Changing a nanobody against a hookworm flavodoxin-like protein

The target is a flavodoxin-like domain-containing protein from Ancylostomatidae, possibly a single domain of it: MGAQGDFVILYGSHTGQAESIAKLIKERAEIVGLQPRLYTLDENEKQFHLEKEPFAVIVVSSTGDGDAPENAARFVRRLMRKSLKRNLLEDLDYALLGLGDSNYSTFQGVPKKIDTQLKYLGATPIIETGHADDQVGLVTE

The starting nanobody, numbered sequentially rather than by an antibody scheme: QVQLVESGGGLVQAGGSLRLSCAASGSISGMIFLGWYRQAPGKQRELVAAILLTTLKAYADSVKGRFTLSRDNAKNTVYLQMNSLKPEDTAVYYCNVLGGNSYWGQGTQVTVSS

Modelled complex:
């Protein structure tokens, strides 16, 4: 964990579900004495800098089409740039909770894209990517 | 959907021990928050113990050193070991798990007689 509860909660929400979960995580962290900051993913490079964060909790959904939500689209586009250094996020630990249709697997859609690219850029996941268990053989939680 | 079933409550003498279990119908290994709350009559529900972000354990000051929270991911179960129980610990204890949604159990009554 980051020092003294300094971590960021980041969300990308199409229907409000990821936002609601992110806010609930913040509330639960506050009850246990932590003071996380809460942003949309698209506020990266504006209100926070992901490469400077020791720990991030990321709650993100795909749309039904597999596209990024509007408040995460800039983040995903910039995260996927080929010019980024492989060690850009080497100091980042993260927890990613992917939301989506219960019939989809975690290796598809925006949560999977983000998870894969964060690891490629050197970040360390501290949990398995979370989905509600909904498909035989396709979801690891 | 995750369903939670608490068990292990009951009547115990002060100084005694109980172990609460919270069995989940699905995987808990990726859950962001796993915790126990309690609510005594006429009081607000309060956090007793939690695992946040899979590794950060926290306890209410009133139970530190007496209660131990643990989990068994293989059994999808969260435990609360309660030792040195006091009458003030009398309450309904609720399991709460946060992942893709917030899930609550039905509660289990713990009564500590003096």
């Amino acid at each position: 964990m980051g020092a003294q509860g300094d971590f960021v909660i980041l969300y990308g929400s199409h229907t409000g579900q990821a936002e609601s979960i992110a806010k609930l995580i913040k509330e639960r962290a506050e009850i246990v004495g932590l003071q996380p900051r809460l942003y949309t993913l698209d506020e990266n490079e504006k209100q926070f800098h992901l490469e400077k964060e020791p720990f991030a909790v990321i709650v993100v959904s795909s749309t039904g089409d597999g596209d990024a939500p509007e408040n995460a689209a800039r983040f995903v586009r910039r995260l996927m740039r080929k010019s980024l250094k492989r060690n850009l996020l080497e100091d980042l630990d993260y927890a990613l909770l992917g939301l989506g249709d219960s019939n989809y697997s975690t290796f598809q859609g925006v949560p999977k894209k983000i998870d894969t690219q964060l690891k490629y850029l050197g970040a360390t996941p501290i949990i398995e990517t979370g989905h509600a268990d909904d498909q035989v053989g396709l979801v690891t939680e | 959907q995750v369903q939670l079933v608490e068990s292990g409550g009951g009547l115990v003498q002060a100084g005694g021990s109980l172990r609460l279990s919270c069995a989940a119908s699905g995987s808990i290994s990726g859950m962001i928050f796993l915790g126990w709350y309690r609510q005594a009559p006429g009081k607000q529900r309060e956090l007793v113990a939690a695992i946040l972000l899979t590794t950060l354990k926290a306890y209410a000051d009133s139970v530190k050193g007496r209660f131990t929270l643990s989990r068994d991911n293989a059994k999808n179960t969260v435990y609360l070991q309660m030792n040195s129980l006091k009458p003030e610990d009398t309450a309904v204890y609720y399991c709460n798990v946060l992942g893709g949604n917030s899930y609550w159990g039905q509660g289990t009554q713990v009564t500590v007689s003096s």

All structures and changes in binding described here come from a computer model, and none is measured.

The first trial makes the change L53I in the binder's CDR2, and predicted binding is weaker than for the starting design, which serves as the parent. Leu53 lies against the target's Phe7 and Phe55, whereas the variant cannot be placed reliably. Isoleucine is just as hydrophobic but branches nearer the backbone, so shape probably matters beside these rings.

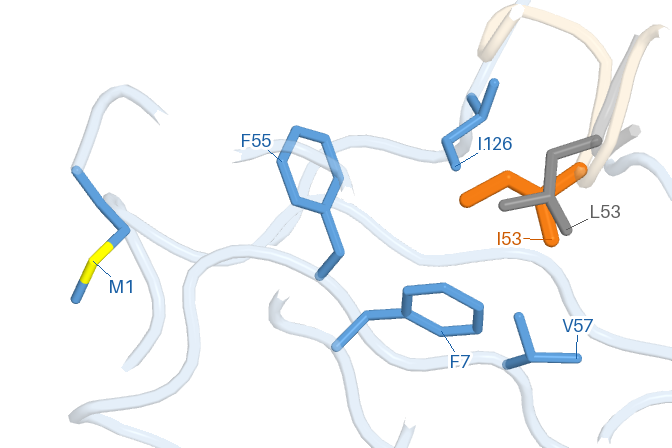
L53I near the target's Phe7 and Phe55, with the old side chain gray, the new one orange and target residues blue. Dashes in these pictures mark polar contacts in a single prediction; some don't hold up in repeat predictions, and the text doesn't count them.

With S29R and F33P, both in CDR1, the design comes out far behind in the prediction. In the parent, Ser29 hydrogen-bonds to the target's Glu128 and Phe33 rests on its Arg28. The variant has no dependable position. Proline removes the ring and restricts the backbone, but its effect cannot be separated from that of the long arginine.

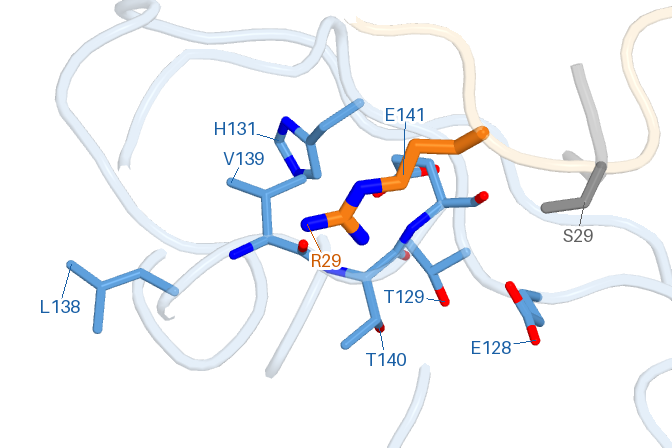
S29R laid onto the parent's pose, near the target's Glu128 and Thr140.

L98F and G100R in CDR3 make predicted binding much weaker. The binder's Leu98 sits against Leu24 and Ile25 on a target helix, while Gly100 grazes the target's Ile21, Leu97 and Leu99. Both changes add bulk beside hydrophobic surface, and one adds charge. Crowding is plausible, though no trustworthy complex emerges to show it.

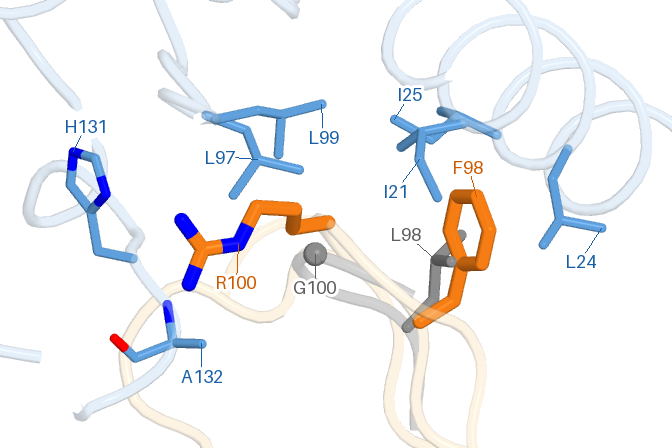
L98F and G100R laid onto the parent's pose, near the target's Ile21, Leu24 and Ile25.

The pair A58M and G100M also falls far behind in the prediction, again without a reliable placement. Ala58 in CDR2 touches the target's Val32 with only a methyl group. Methionine suits such surroundings chemically, so one or both positions may simply lack room.

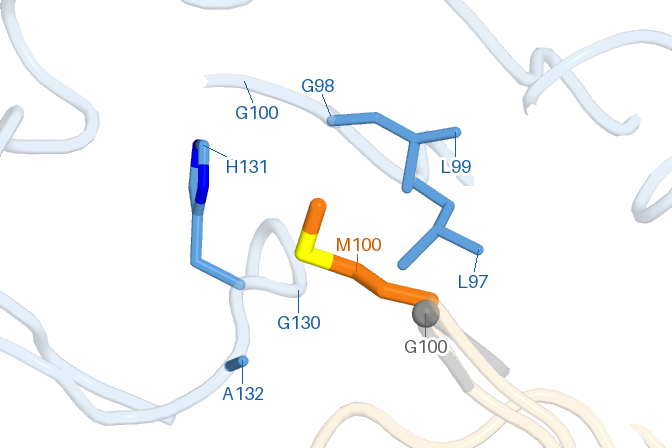
G100M laid onto the parent's pose, near the target's Leu97 and Leu99.

Combining G30D with L53I gives much weaker predicted binding and an uncertain complex. The loss exceeds that of L53I alone, suggesting an added cost from the CDR1 aspartate. Gly30 lies at the edge of the target's Ile127 and Glu128, where a carboxylate would meet a hydrophobic side chain and a like charge.

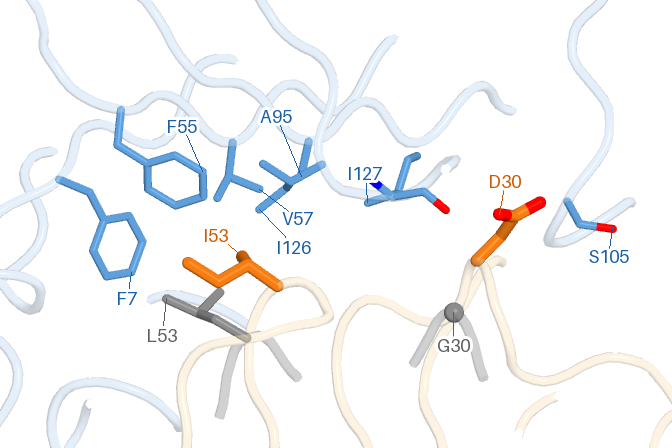
L53I and G30D, with the target's Phe7, Phe55 and Ile127.

L98Y on its own comes out behind in the prediction. The model cannot place this variant with confidence either. Leucine's compact, branched tip probably fits the target's Leu24 and Ile25 better than a large ring with a hydroxyl does.

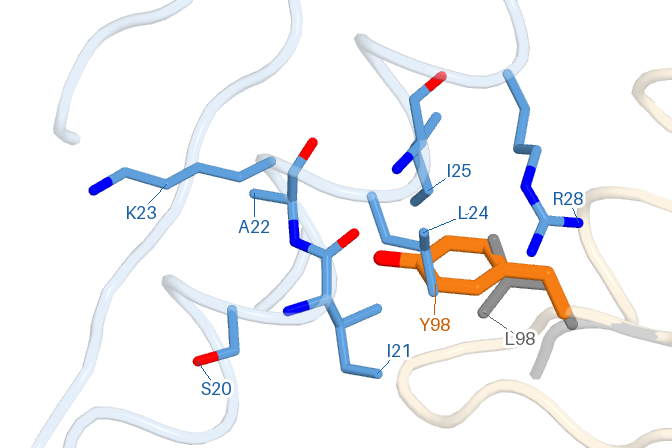
L98Y laid onto the parent's pose, near the target's Leu24 and Ile25.

When T54N in CDR2 joins S102D in CDR3, predicted binding is stronger, and the variant becomes the parent. Ser102 only brushed the target's Leu24, but Asp102 lies against it and forms a salt bridge with Arg28. Asn54 reaches the target's Glu128, where threonine had skimmed Ile126 and Ile127. The binder shifts, bringing its Ile32 onto the target's Leu97. The charge pair is an appealing explanation, although neither change is tested alone.

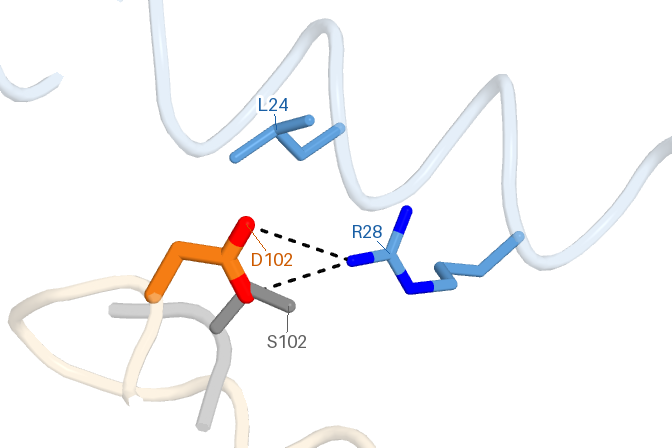
S102D with the target's Leu24 and Arg28.

M31L in CDR1 and Y103T in CDR3 leave the design behind its new parent in the prediction. Neither original residue holds a steady contact, and of the replacements only Leu31 even grazes the target, at Leu138. As the binder moves, its Leu56 meets the target's Ala3, but Asp102 leaves the target's Leu24. The cost may be indirect, arising through loop shape.

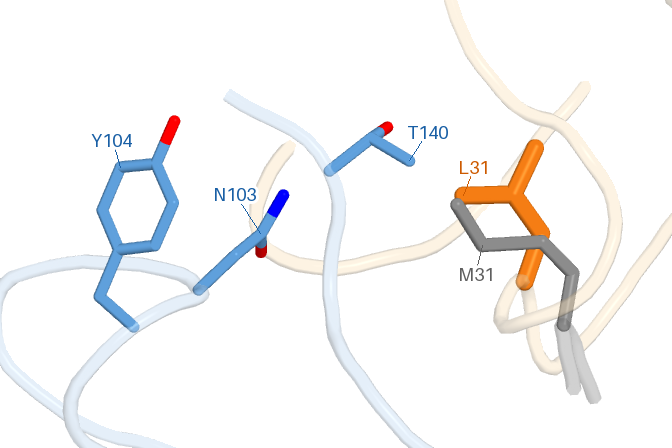
M31L with the target's Asn103, Tyr104 and Thr140.

Predicted binding is far weaker with G99R and D102T in CDR3. Gly99 lay lightly beside the target's Ile21 and Leu97, while Arg99 reaches Gln135. Thr102 hydrogen-bonds to the target's Arg28 but gives up the salt bridge and the Leu24 contact. A new touch between the binder's Leu56 and the target's Gln4 does not compensate. Losing an acid and adding a base near Arg28 may both contribute.

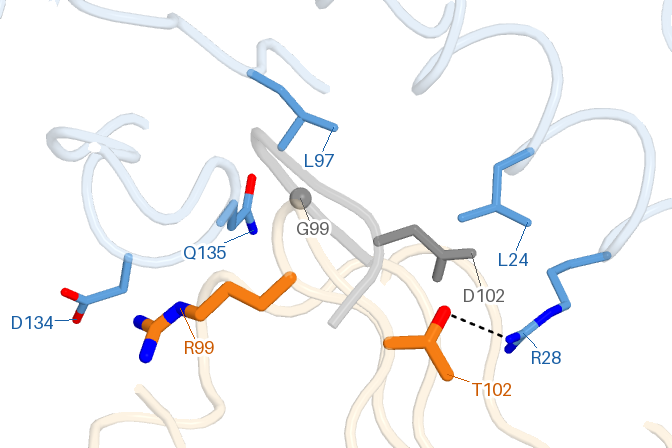
G99R and D102T with the target's Leu24, Arg28 and Gln135.

The single CDR3 change N96E comes out far ahead in the prediction and is carried into the parent. Asn96 offered the target's Arg28 a neutral hydrogen bond. Glu96, one carbon longer and negatively charged, lies along the arginine and forms a salt bridge with it as the binder shifts. The gain belongs to this change, and likely reflects both reach and charge. Arg28 now has two acidic partners, Glu96 and Asp102.

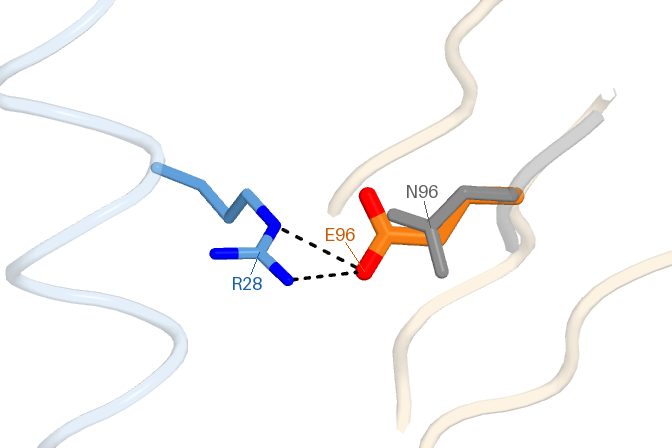
N96E with the target's Arg28.

T55V in CDR2 together with L98P makes predicted binding much weaker. The nanobody adopts a different pose, in which Val55 meets the target's Ile127, whereas threonine had no stable partner. Pro98 touches the target's Arg28 instead of Leu24 and Ile25. Losing leucine's hold on that helix is a likely cost, though valine may share responsibility.

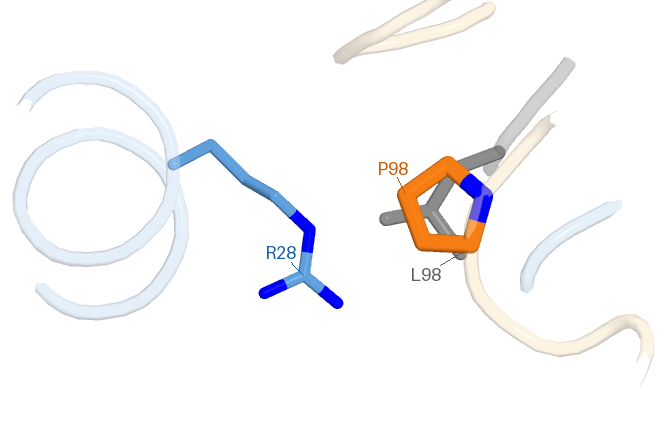
L98P beside the target's Arg28, with the old binder laid onto the new pose.

With T55K and L56P in CDR2, the design comes out ahead in the prediction and becomes the parent. The binder's Leu56 had covered the target's Leu34. Pro56 makes no lasting contact, but Lys55, replacing an unengaged threonine, spans the target's Phe7, Leu34 and Phe55. After a shift, the binder's Leu52 also reaches Phe7, and Asn54 meets the target's Ile126. Lysine seems to serve through its long hydrocarbon stem, and proline may help position it, but their contributions are not separated.

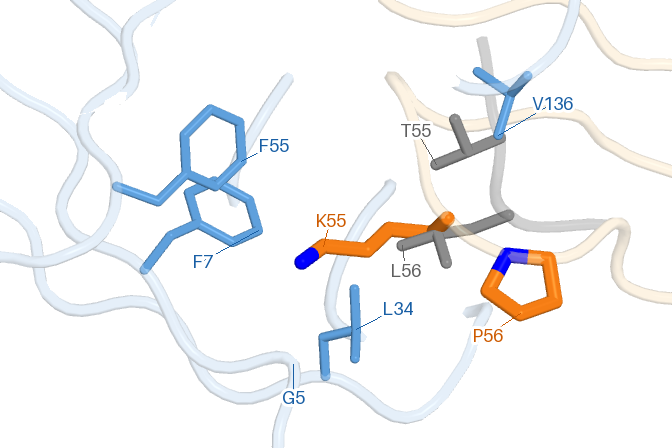
T55K and L56P with the target's Phe7, Leu34 and Phe55, the old binder laid onto the new pose.

F33S in CDR1 and I51E in CDR2 weaken predicted binding. Ser33 still touches the target's Arg28, though with far less surface than a ring, and Glu51 loses isoleucine's contact with the target's Val136. The binder's Leu52 gains Arg28, but Asn54 slips off the target's Ile126 and Lys55 off its Phe55. Both changes trade hydrophobic surface for polarity, which may loosen the fit.

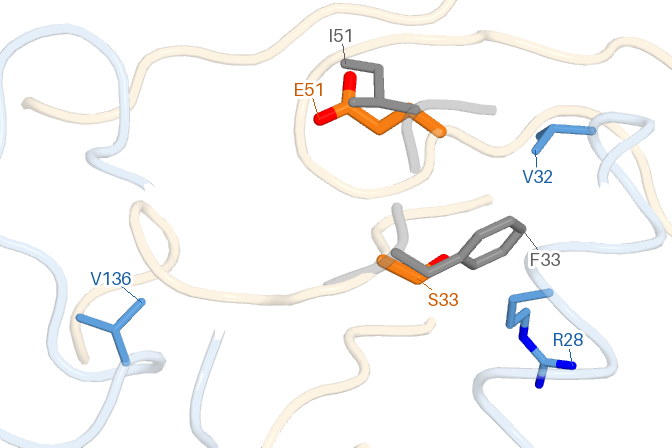
F33S and I51E with the target's Arg28 and Val136.

L34Y in CDR1 and I51M come out level in the prediction, so the parent stays. The binder's position 34 has no steady target contact with either side chain. Met51 also lets go of the target's Val136, suggesting that this contact is dispensable and does not by itself explain the previous trial.

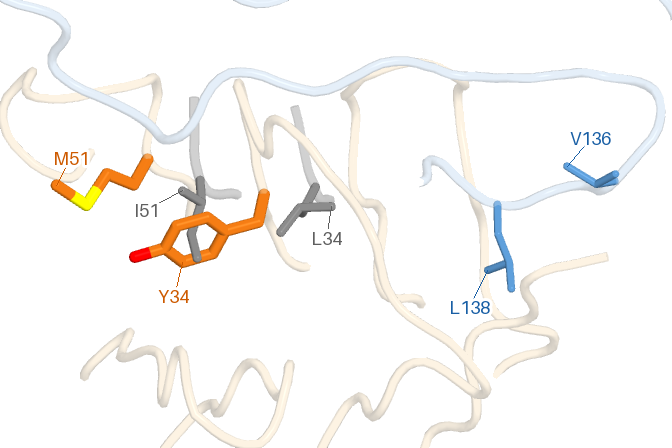
I51M and L34Y with the target's Val136 and Leu138.

After S29D, predicted binding is about the same, and the change is not kept. In this parent, Ser29 hydrogen-bonds to the backbone of the target's Val139 and touches Thr140. Asp29 merely skims the target's Ile127, and the binder's Leu52 leaves Phe7. The contacts do not explain why these losses cost so little.

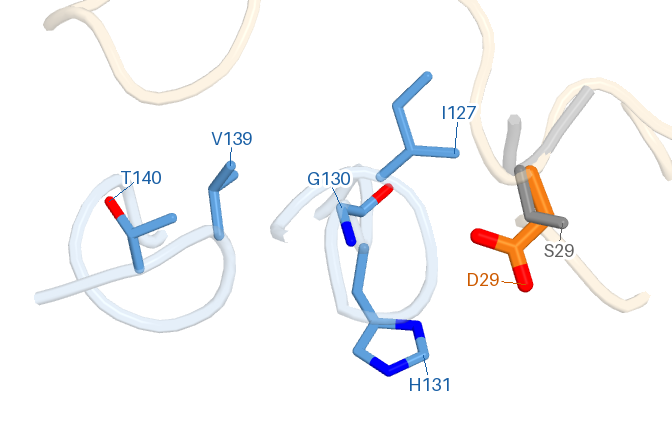
S29D with the target's Ile127, Val139 and Thr140.

F33E and K55G put the design far behind in the prediction. Glu33 replaces the ring's contact with the target's Arg28 by a salt bridge, but Glu96 no longer lies along that arginine. Gly55 gives up the target's Phe7, Leu34 and Phe55 and only brushes Ile126. The binder's Leu52 and Leu53 each lose an aromatic partner, despite new contacts from Leu47, Leu53 and Pro56. A further salt bridge apparently cannot offset the lost hydrophobic cover, and a third acid may crowd the other two.

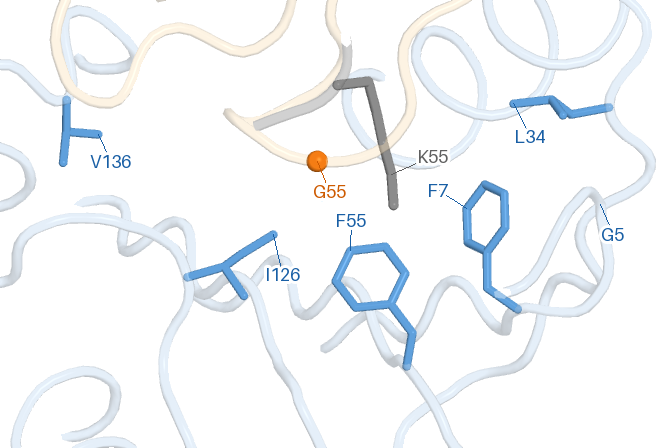
K55G with the target's Phe7, Leu34 and Phe55.

Predicted binding is much weaker with L52H in CDR2 and L98M in CDR3. His52 keeps leucine's contact with the target's Ala29, adds Arg28 and hydrogen-bonds to the backbone of Ile25, but leaves Phe7. Met98 retains the target's Leu24 and Ile25 and also reaches Arg28. Meanwhile Asn54 loses the target's Ile126, and Lys55 its Leu34. The new contacts may come at the price of drawing CDR2 out of its hydrophobic seat.

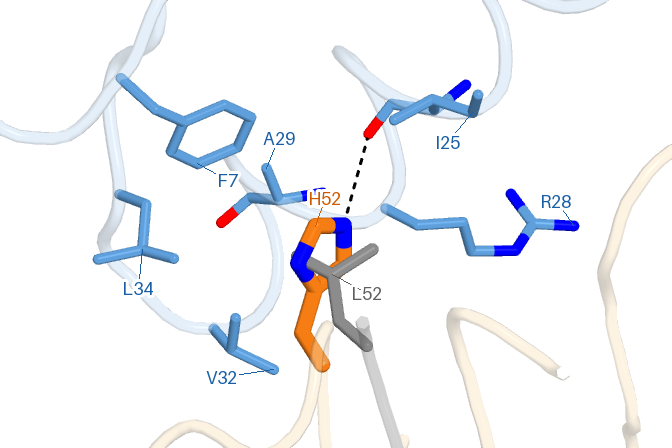
L52H with the target's Phe7, Ile25, Arg28 and Ala29.

G30L leaves predicted binding essentially unchanged and is not adopted. The binder's Gly30 grazed the target's Leu97 and Ile127, while Leu30 rests on Leu97 and Glu128. There is room for a side chain here, but filling it brings no evident gain.

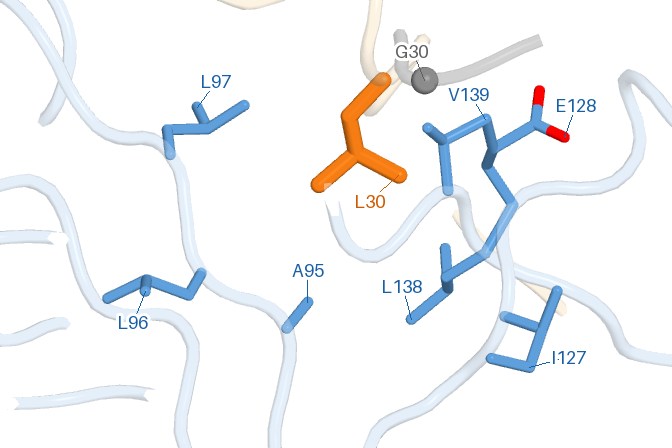
G30L with the target's Leu97, Ile127 and Glu128.

The best design carries T54N, T55K, L56P, N96E and S102D. It has a confidently modelled interface and comes out far ahead of the start in the prediction: QVQLVESGGGLVQAGGSLRLSCAASGSISGMIFLGWYRQAPGKQRELVAAILLNKPKAYADSVKGRFTLSRDNAKNTVYLQMNSLKPEDTAVYYCEVLGGNDYWGQGTQVTVSS

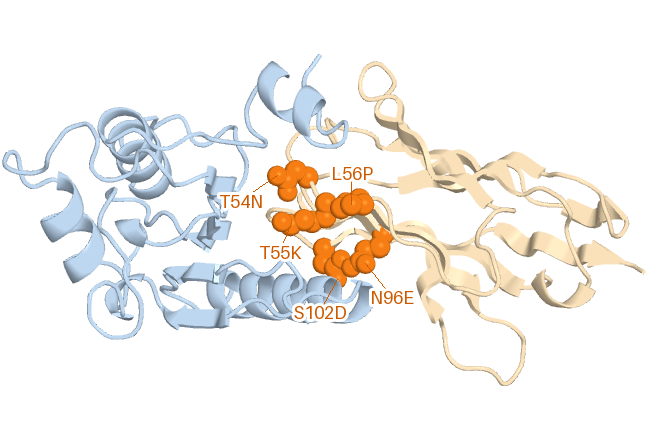
The final complex, with the target pale blue, the binder pale orange and side chains that differ from the start as orange spheres.

The predictions favor a binder that surrounds the target's Arg28. Glutamate at binder position 96 has the clearest support, accompanied by aspartate at 102, the ring of Phe33 and a hydrogen bond from framework Tyr37. Along the same target helix, they favor leucine at 98 against Leu24 and Ile25, with the binder's Ile32 also on Ile25, Leu47 on Ile31 and small Ala58 on Val32.

The target's Phe7, Leu34 and Phe55 form a second, hydrophobic site. Here the predictions favor leucines at binder positions 52 and 53, and the long stem of Lys55 followed by Pro56. Binder positions 29, 30, 34 and 51 tolerate some substitutions without benefit.

The clearest changes to avoid are isoleucine at binder position 53 and tyrosine at 98. On evidence from paired changes only, the predictions also disfavor bulky replacements for Gly99 and Gly100, an acid at 30, and removal of the ring at 33. An added hydrogen bond or salt bridge is no assurance of stronger predicted binding when hydrophobic contacts are lost with it.